# Side-chain changes in a minibinder against interleukin-2

The target was interleukin-2 (IL-2).

Target sequence: APTSSSTKKTQLQLEHLLLDLQMLLNGINNYKNPKLTRMLTFKFYMPKKATELKHLQCLEEELKPLEEVLNLAQSKNFHLRDTRDIISNINVLVLELKGSETTFTCEYDDDTATIIEFLNGWITFCQSIISTLT

Starting binder sequence: MVRKSRKLMTEEEQFEDFVERHIRAYLKDPGELTIDLIASLSDEKVERFIEVLQRMNLSEAEKQEMLELVKEVRSQ

Backbone model:
Amino acid sequence: APTSSSTKKTQLQLEHLLLDLQMLLNGINNYKNPKLTRMLTFKFYMPKKATELKHLQCLEEELKPLEEVLNLAQSKNFHLRDTRDIISNINVLVLELKGSETTFTCEYDDDTATIIEFLNGWITFCQSIISTLT
Amino acid sequence: MVRKSRKLMTEEEQFEDFVERHIRAYLKDPGELTIDLIASLSDEKVERFIEVLQRMNLSEAEKQEMLELVKEVRSQ
Repeated sequence: APTSSSTKKTQLQLEHLLLDLQMLLNGINNYKNPKLTRMLTFKFYMPKKATELKHLQCLEEELKPLEEVLNLAQSKNFHLRDTRDIISNINVLVLELKGSETTFTCEYDDDTATIIEFLNGWITFCQSIISTLT
Repeated sequence: MVRKSRKLMTEEEQFEDFVERHIRAYLKDPGELTIDLIASLSDEKVERFIEVLQRMNLSEAEKQEMLELVKEVRSQ
């Protein structure tokens, strides 16, 4: 049975996803970025429910907006050099973790989130799922 | 309010959705991020920005405010 090996892979992938999300959040926060205020007006969609791996579909769907906002916010005085690479890694991890359920459609909460709330929300999701695996 | 899945959108529709979200954000709380977007767009994409704006369910005053912003940003 593949369950133990599959669970370890899933846990490792979630830990990598958690780190990538934290890298983005830390990059935004570390320098008191003057562009931070500019990013806060754009709002991200959050899922109504995020309790299992398939709900990562909702994160996948917001990765392009996330990348675009981060790219627009950068300037020569503040630059997240690794943004494209980090987002690319997140995308790969999310695609692998969410699985192939073709009938799932993400339903978003009416309340939208700042980029900070968005990143913290998905960080919390990763931590929660990892906790259930350990 | 339930937003439809982005999975069914073309790249063109994704751009239009991003524009709509920027316009709504700016109208609620004006900020430089939307100005940066408008400044970064090709002329073709500015025309699409305006097309999205015109079809949005906004008041004429709101549409005029955004049109004036586009004009100001693009004329420098």

All structures described here, and every gain, loss or lack of change in binding, were calculated rather than measured.

## The binder's N-terminal loop and first two helices

Round 1 changed Met1 to Gln and Lys7 to Ser in the binder's N-terminal loop. Met1 had grazed target Tyr108, and Lys7 had lain near the like charge of target Lys98. Predicted affinity decreased relative to the starting design, which remained the reference. The new side chains made only marginal contacts, and binder Asp36 lost its salt bridge to target Arg38. Any relief of repulsion was apparently outweighed.

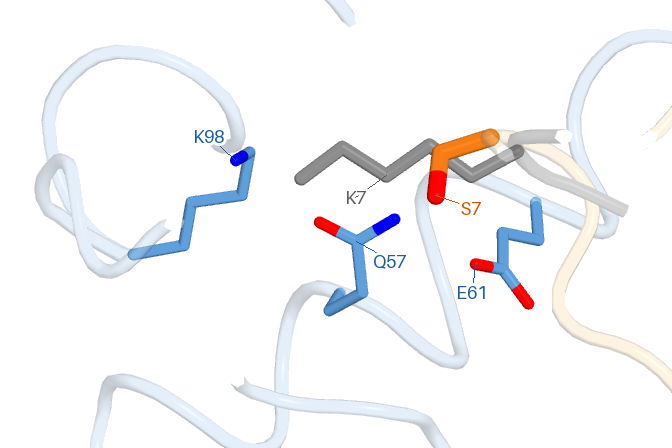
Lys7 to Ser near target Gln57, Glu61 and Lys98, with the old side chain in gray, the new one in orange and target residues in blue. Here and below, any dashes link polar atoms that lie close in one sampled model; the text follows the consensus of the predictions, so the two can differ.

Round 2 combined Arg3 to Met in the loop with Glu32 to Tyr in helix 2. Arg3 had rested against target Tyr45 and Tyr108, while Glu32 had formed a salt bridge with target Arg38. The variant probably ranked worse and was not kept. Met3 found no lasting partner, and Tyr32 lay against Arg38 without the charge pairing. Either loss could have contributed.

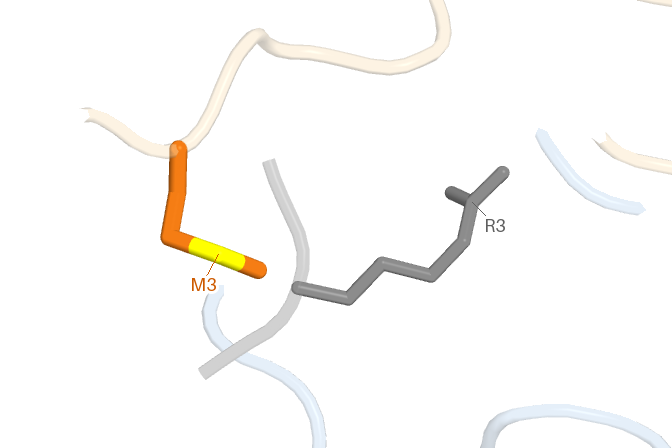
Arg3 to Met, with the old binder superposed on the new pose and no target residue near enough to draw.

In round 3, the mutations were Ala25 to Tyr in helix 1 and Leu37 to Met in helix 2. Ala25 had just reached target Thr41 and Phe42, and Leu37 had contacted target Leu72. Predicted binding was essentially unchanged, and the reference stood. Tyr25 met target Phe42 and Lys43 and hydrogen-bonded to the Lys43 backbone, while Met37 stayed on Leu72. These gains may have been offset by binder Arg3 leaving target Tyr45 and binder Phe18 leaving Leu72.

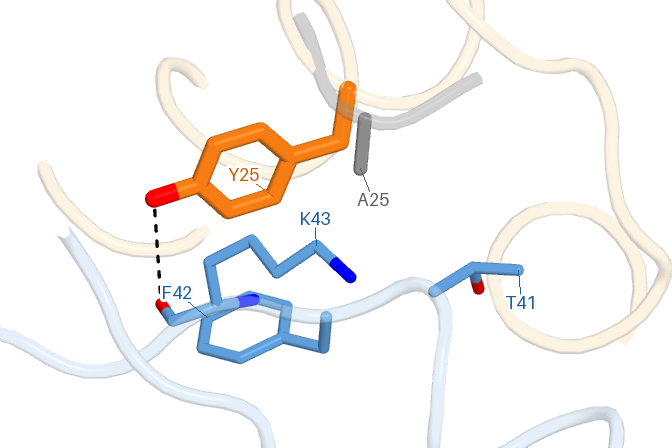
Ala25 to Tyr beside target Thr41, Phe42 and Lys43.

Round 4 changed Arg21 to Tyr in helix 1 and Leu33 to Trp in helix 2. On the target, Arg21 had touched Phe42, Tyr45 and Pro65, hydrogen-bonded to the Lys43 backbone and formed a salt bridge with Glu62. Leu33 had sat among target Arg38, Val69, Leu72 and Ala73. The calculation strongly disfavored the pair, which was discarded. The binder could no longer be placed reliably. Tyrosine cannot replace arginine's charge, and tryptophan may have been too bulky, but the effects were not separable.

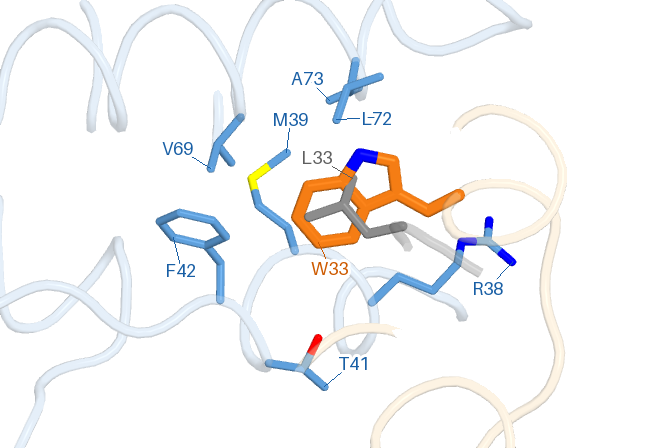
Leu33 to Trp among target Arg38, Met39, Thr41, Phe42, Val69, Leu72 and Ala73.

## Around target Phe42 and Glu61

Round 5 made a single mutation, His22 to Met, at a helix 1 position that lay against target Phe42. Predicted affinity increased, and this design became the reference. Met22 touched the same residue, so no new partner explained the gain. A flexible, nonpolar side chain plausibly suited the phenyl ring better than the polar imidazole had.

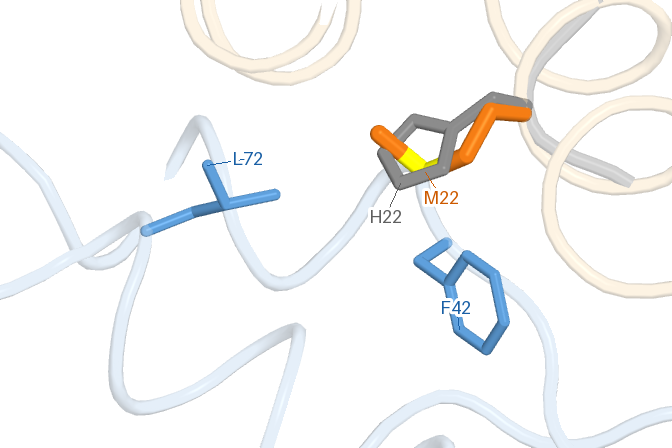
His22 to Met with target Phe42 and Leu72.

Round 6 brought together Lys7 to Ser, Met22 to Leu and Leu33 to Ile. Lys7 had been near target Lys98, Met22 on target Phe42, and Leu33 against target Arg38, Val69 and Leu72. Predicted affinity fell sharply, and none of the mutations was retained. With no dependable model of the complex, the loss could not be traced to a particular contact.

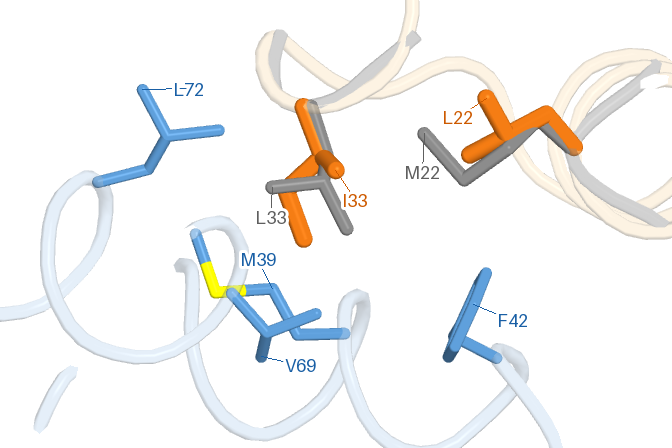
Leu33 to Ile and Met22 to Leu near target Met39, Phe42, Val69 and Leu72, with the old binder superposed on the new pose.

Round 7 tested Lys7 to Ser alone, again removing the positive charge near target Lys98. It ranked worse than the reference and was dropped. Ser7 only brushed target Glu60. Binder Arg3 and Ser5 gained polar contacts, but binder Arg6 lost its hold on target Glu61 and Pro65. Lysine may therefore have helped position the loop along this acidic stretch, despite the like charge nearby.

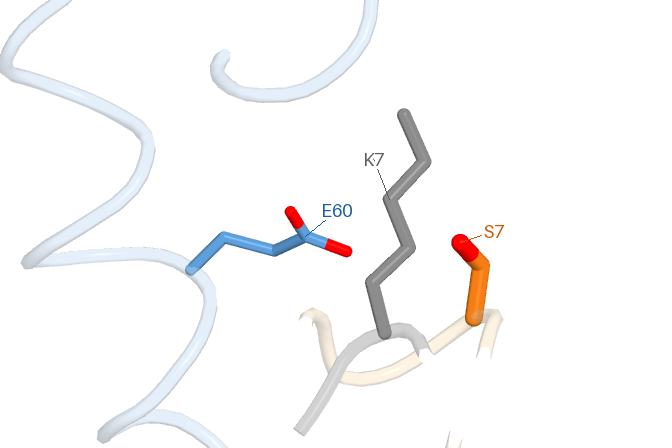
Lys7 to Ser near target Glu60, with the old binder superposed on the new pose.

Round 8 changed Arg3 to Tyr and Arg6 to Asn in the loop. Arg3 had contacted target Tyr45 and Tyr108, with a hydrogen bond to the former. Arg6 had touched target Glu61 and Pro65 and bonded to the Glu61 backbone. The variant ranked about level with the reference and did not replace it. Tyr3 kept both aromatic partners, and Asn6 still hydrogen-bonded to Glu61, suggesting that these contacts did not strictly require arginine.

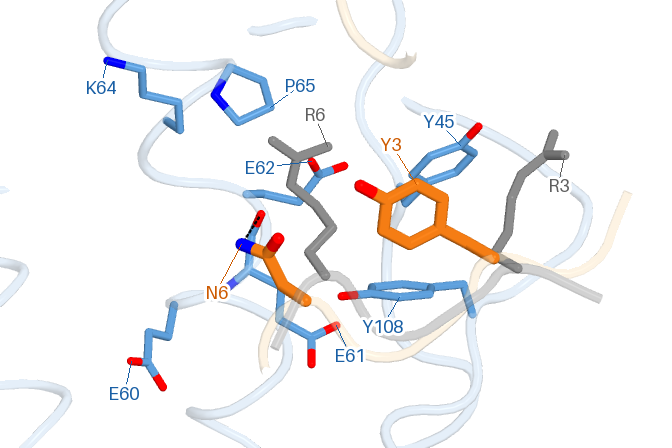
Arg3 to Tyr and Arg6 to Asn with target Tyr45, Glu60, Glu61, Glu62, Lys64, Pro65 and Tyr108.

## From target Leu72 across to Tyr45

Round 9 introduced Met1 to Gln, Asp36 to Asn in helix 2 and Met66 to Ile in helix 4. The Met1 backbone had hydrogen-bonded to target Asp110, Asp36 had skimmed target Arg38 and Leu72, and Met66 had made no persistent contact with IL-2. Predicted binding was improved, and all three mutations entered the reference. Asn36 lay against Leu72 and hydrogen-bonded to its backbone, whereas Gln1 only grazed Asp110 and Ile66 remained unengaged. An amide can donate a hydrogen bond where a carboxylate cannot, which offered one explanation, although no mutation was isolated.

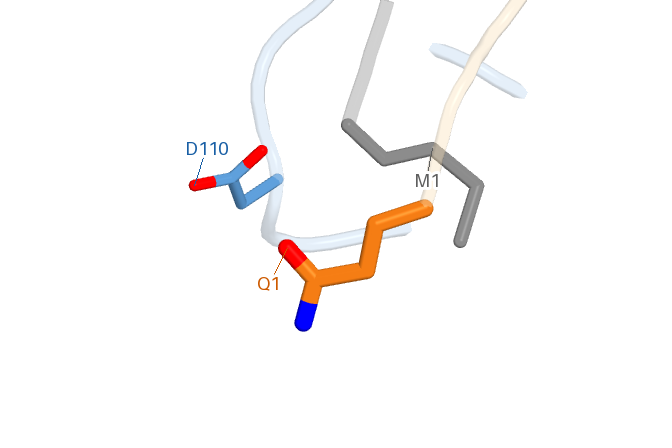
Met1 to Gln beside target Asp110.

In round 10, helix 1 received Met22 to Ile and Ala25 to Ile, at positions that had touched target Phe42 and Thr41, respectively. A large decrease in predicted affinity followed, and the reference was kept. Ile25 reached both Thr41 and Phe42, but Ile22 left Phe42 and made only slight contact with target Leu72. Binder Arg3 also lost both target tyrosines. Side chains branched at the β-carbon are less favorable in helices, and here they may also have shifted the helix on the target.

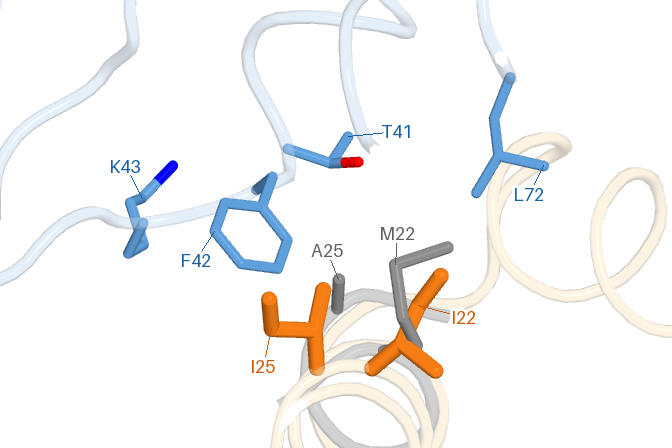
Ala25 to Ile and Met22 to Ile with target Thr41, Phe42, Lys43 and Leu72.

Round 11 examined Leu33 to Ile by itself. In the current reference, Leu33 had contacted target Leu72 and Ala73. Predicted affinity held roughly steady, so leucine stayed. Ile33 kept both partners and added target Met39, suggesting that this hydrophobic patch accepted either isomer. That made it a less likely cause of the loss in round 6, although the background sequence differed.

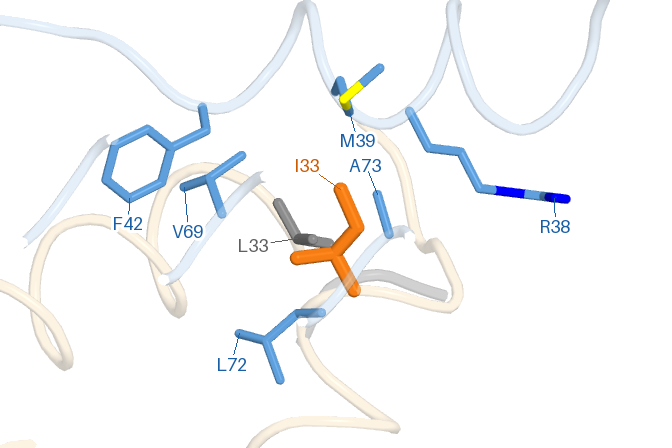
Leu33 to Ile among target Arg38, Met39, Phe42, Val69, Leu72 and Ala73.

Round 12 reversed two charges with Arg3 to Asp and Arg21 to Glu. Arg3 had lain on target Tyr45 and Tyr108, and Arg21 had engaged target Phe42, Tyr45, Glu62 and the Lys43 backbone. Predicted binding was greatly reduced, and the variant was set aside. No trustworthy binding geometry emerged. Glu21 would probably have repelled Glu62, and both this round and round 4 were consistent with a need for Arg21, though neither changed it alone.

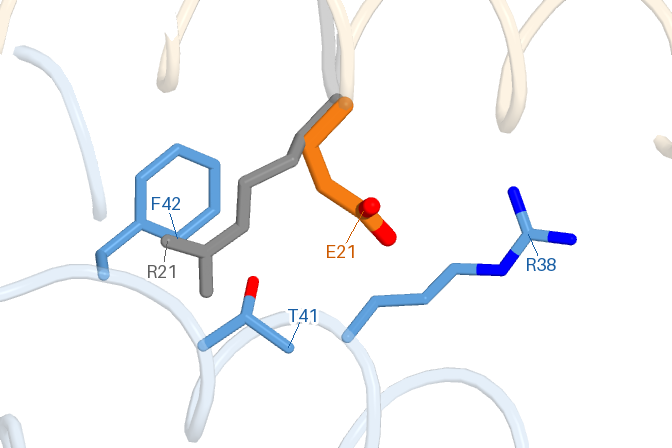
Arg21 to Glu near target Arg38, Thr41 and Phe42, with the old binder superposed on the new pose.

## The flanks of the helical face

Round 13 changed Lys28 to Glu in helix 1 and Leu37 to Phe in helix 2. Lys28 had been close to the positive charge of target Lys43, and Leu37 had rested on target Leu72. Predicted affinity rose, and both mutations were carried forward. Glu28 formed a salt bridge with Lys43 and touched target Thr41, while Phe37 kept Leu72. Binder Asp17 also gained a hydrogen bond to target Tyr45, and binder Ala25 reached target Phe42. Turning repulsion into attraction may have helped, as may the larger nonpolar surface at position 37.

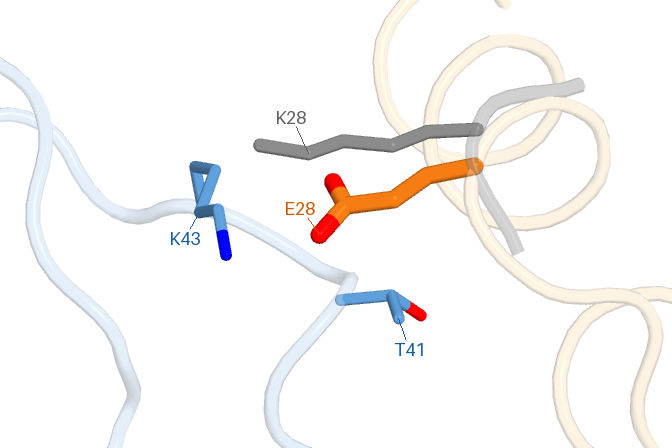
Lys28 to Glu with target Thr41 and Lys43.

Round 14 combined Asp17 to Trp and Met22 to Val in helix 1 with Phe37 to Leu. Asp17 had hydrogen-bonded to target Tyr45, while Met22 and Phe37 had touched target Phe42 and Leu72, respectively. The design ranked far worse and was not adopted. Each new residue kept its predecessor's partner, but the hydrogen bond disappeared, as did the salt bridge from binder Glu28 to target Lys43. These polar losses and valine's shorter reach were all possible causes.

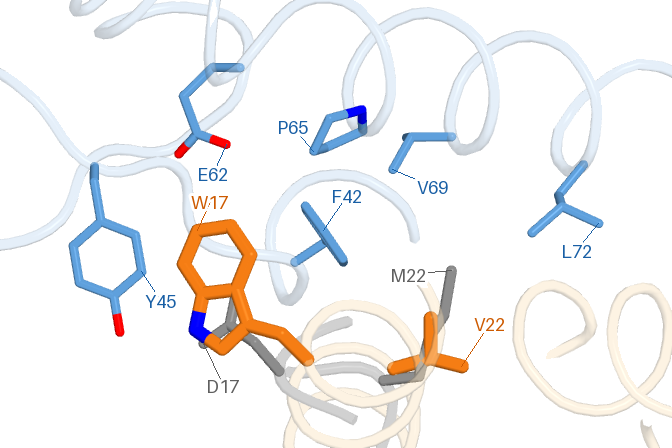
Asp17 to Trp and Met22 to Val with target Phe42, Tyr45, Glu62, Pro65, Val69 and Leu72.

The mutations of round 15 were Arg6 to Tyr and Phe37 to Glu. Arg6 had contacted target Glu61, partly through a backbone hydrogen bond, and Phe37 had lain against target Leu72. The pair was disfavored by the calculation, leaving the reference in place. Tyr6 touched target Glu61 and Pro65 without that bond, and binder Asp17 lost target Tyr45. Glu37 still reached Leu72, but a carboxylate was probably a poor match for this nonpolar side chain.

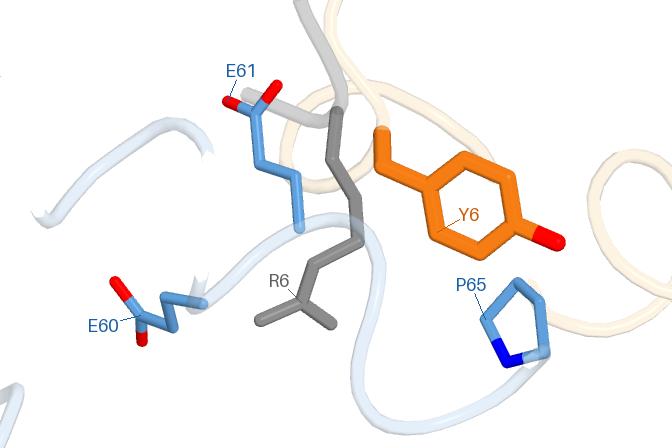
Arg6 to Tyr beside target Glu60, Glu61 and Pro65.

Round 16 changed Ala25 to Phe, Glu28 to Lys and Asn36 to Ala. Ala25 had touched target Thr41 and Phe42, with a backbone hydrogen bond to Thr41. Glu28 had paired with target Lys43, and Asn36 had bonded to the backbone of target Leu72. Predicted affinity fell steeply, and the mutations were rejected. Phe25 kept both neighbors but not the hydrogen bond, Lys28 had no stable partner, and Ala36 scarcely reached Leu72. The combined loss of polar interactions was a likely reason.

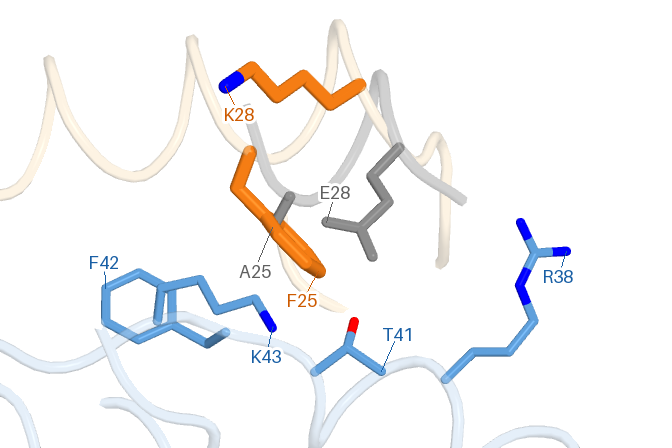
Ala25 to Phe and Glu28 to Lys with target Arg38, Thr41, Phe42 and Lys43.

## The interface as a whole

The best design came from round 13. It ranked far better than the start and had a confidently predicted interface. It carried Met1 to Gln, His22 to Met, Lys28 to Glu, Asp36 to Asn, Leu37 to Phe and Met66 to Ile.

Final binder sequence: QVRKSRKLMTEEEQFEDFVERMIRAYLEDPGELTINFIASLSDEKVERFIEVLQRMNLSEAEKQEILELVKEVRSQ

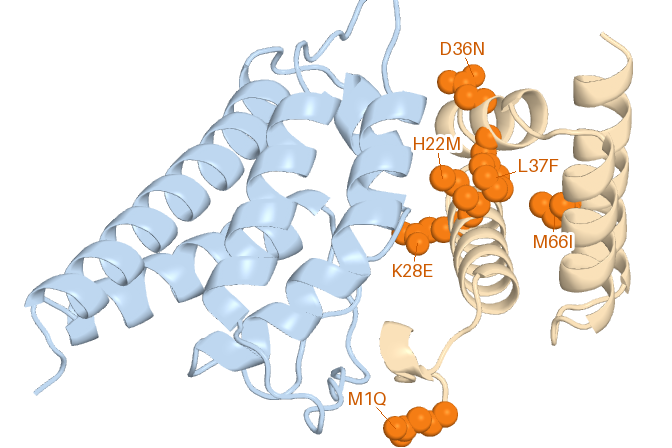
The final complex, with IL-2 in pale blue, the binder in pale orange and side chains that differ from the start as orange spheres.

The predictions favored a nonpolar center. Binder Phe18 covered target Phe42, Pro65, Glu68 and Val69, and flexible Met22, the only gain traced to a single mutation, also lay on Phe42. Leucine or isoleucine at binder position 33 and a hydrophobic residue such as Phe37 suited the surface around target Leu72.

Around that center, they favored complementary polar groups. Binder Arg21, Glu28 and Glu32 paired with target Glu62, Lys43 and Arg38, respectively, while binder Asp17 and Asn36 hydrogen-bonded to target Tyr45 and the Leu72 backbone. Alanine sufficed at binder position 25, although tyrosine appeared tolerable. The loop fared better with Lys7 than with serine, and accepted substitutions that preserved its contacts with target Tyr108 and its hydrogen bonds to target Glu61.

The calculations disfavored binders that replaced Arg21, put Leu, Ile or Val at position 22, placed an acid at 37, or gave up the polar contacts at 28 and 36. Each of these changes came with other mutations, so their individual costs remained uncertain.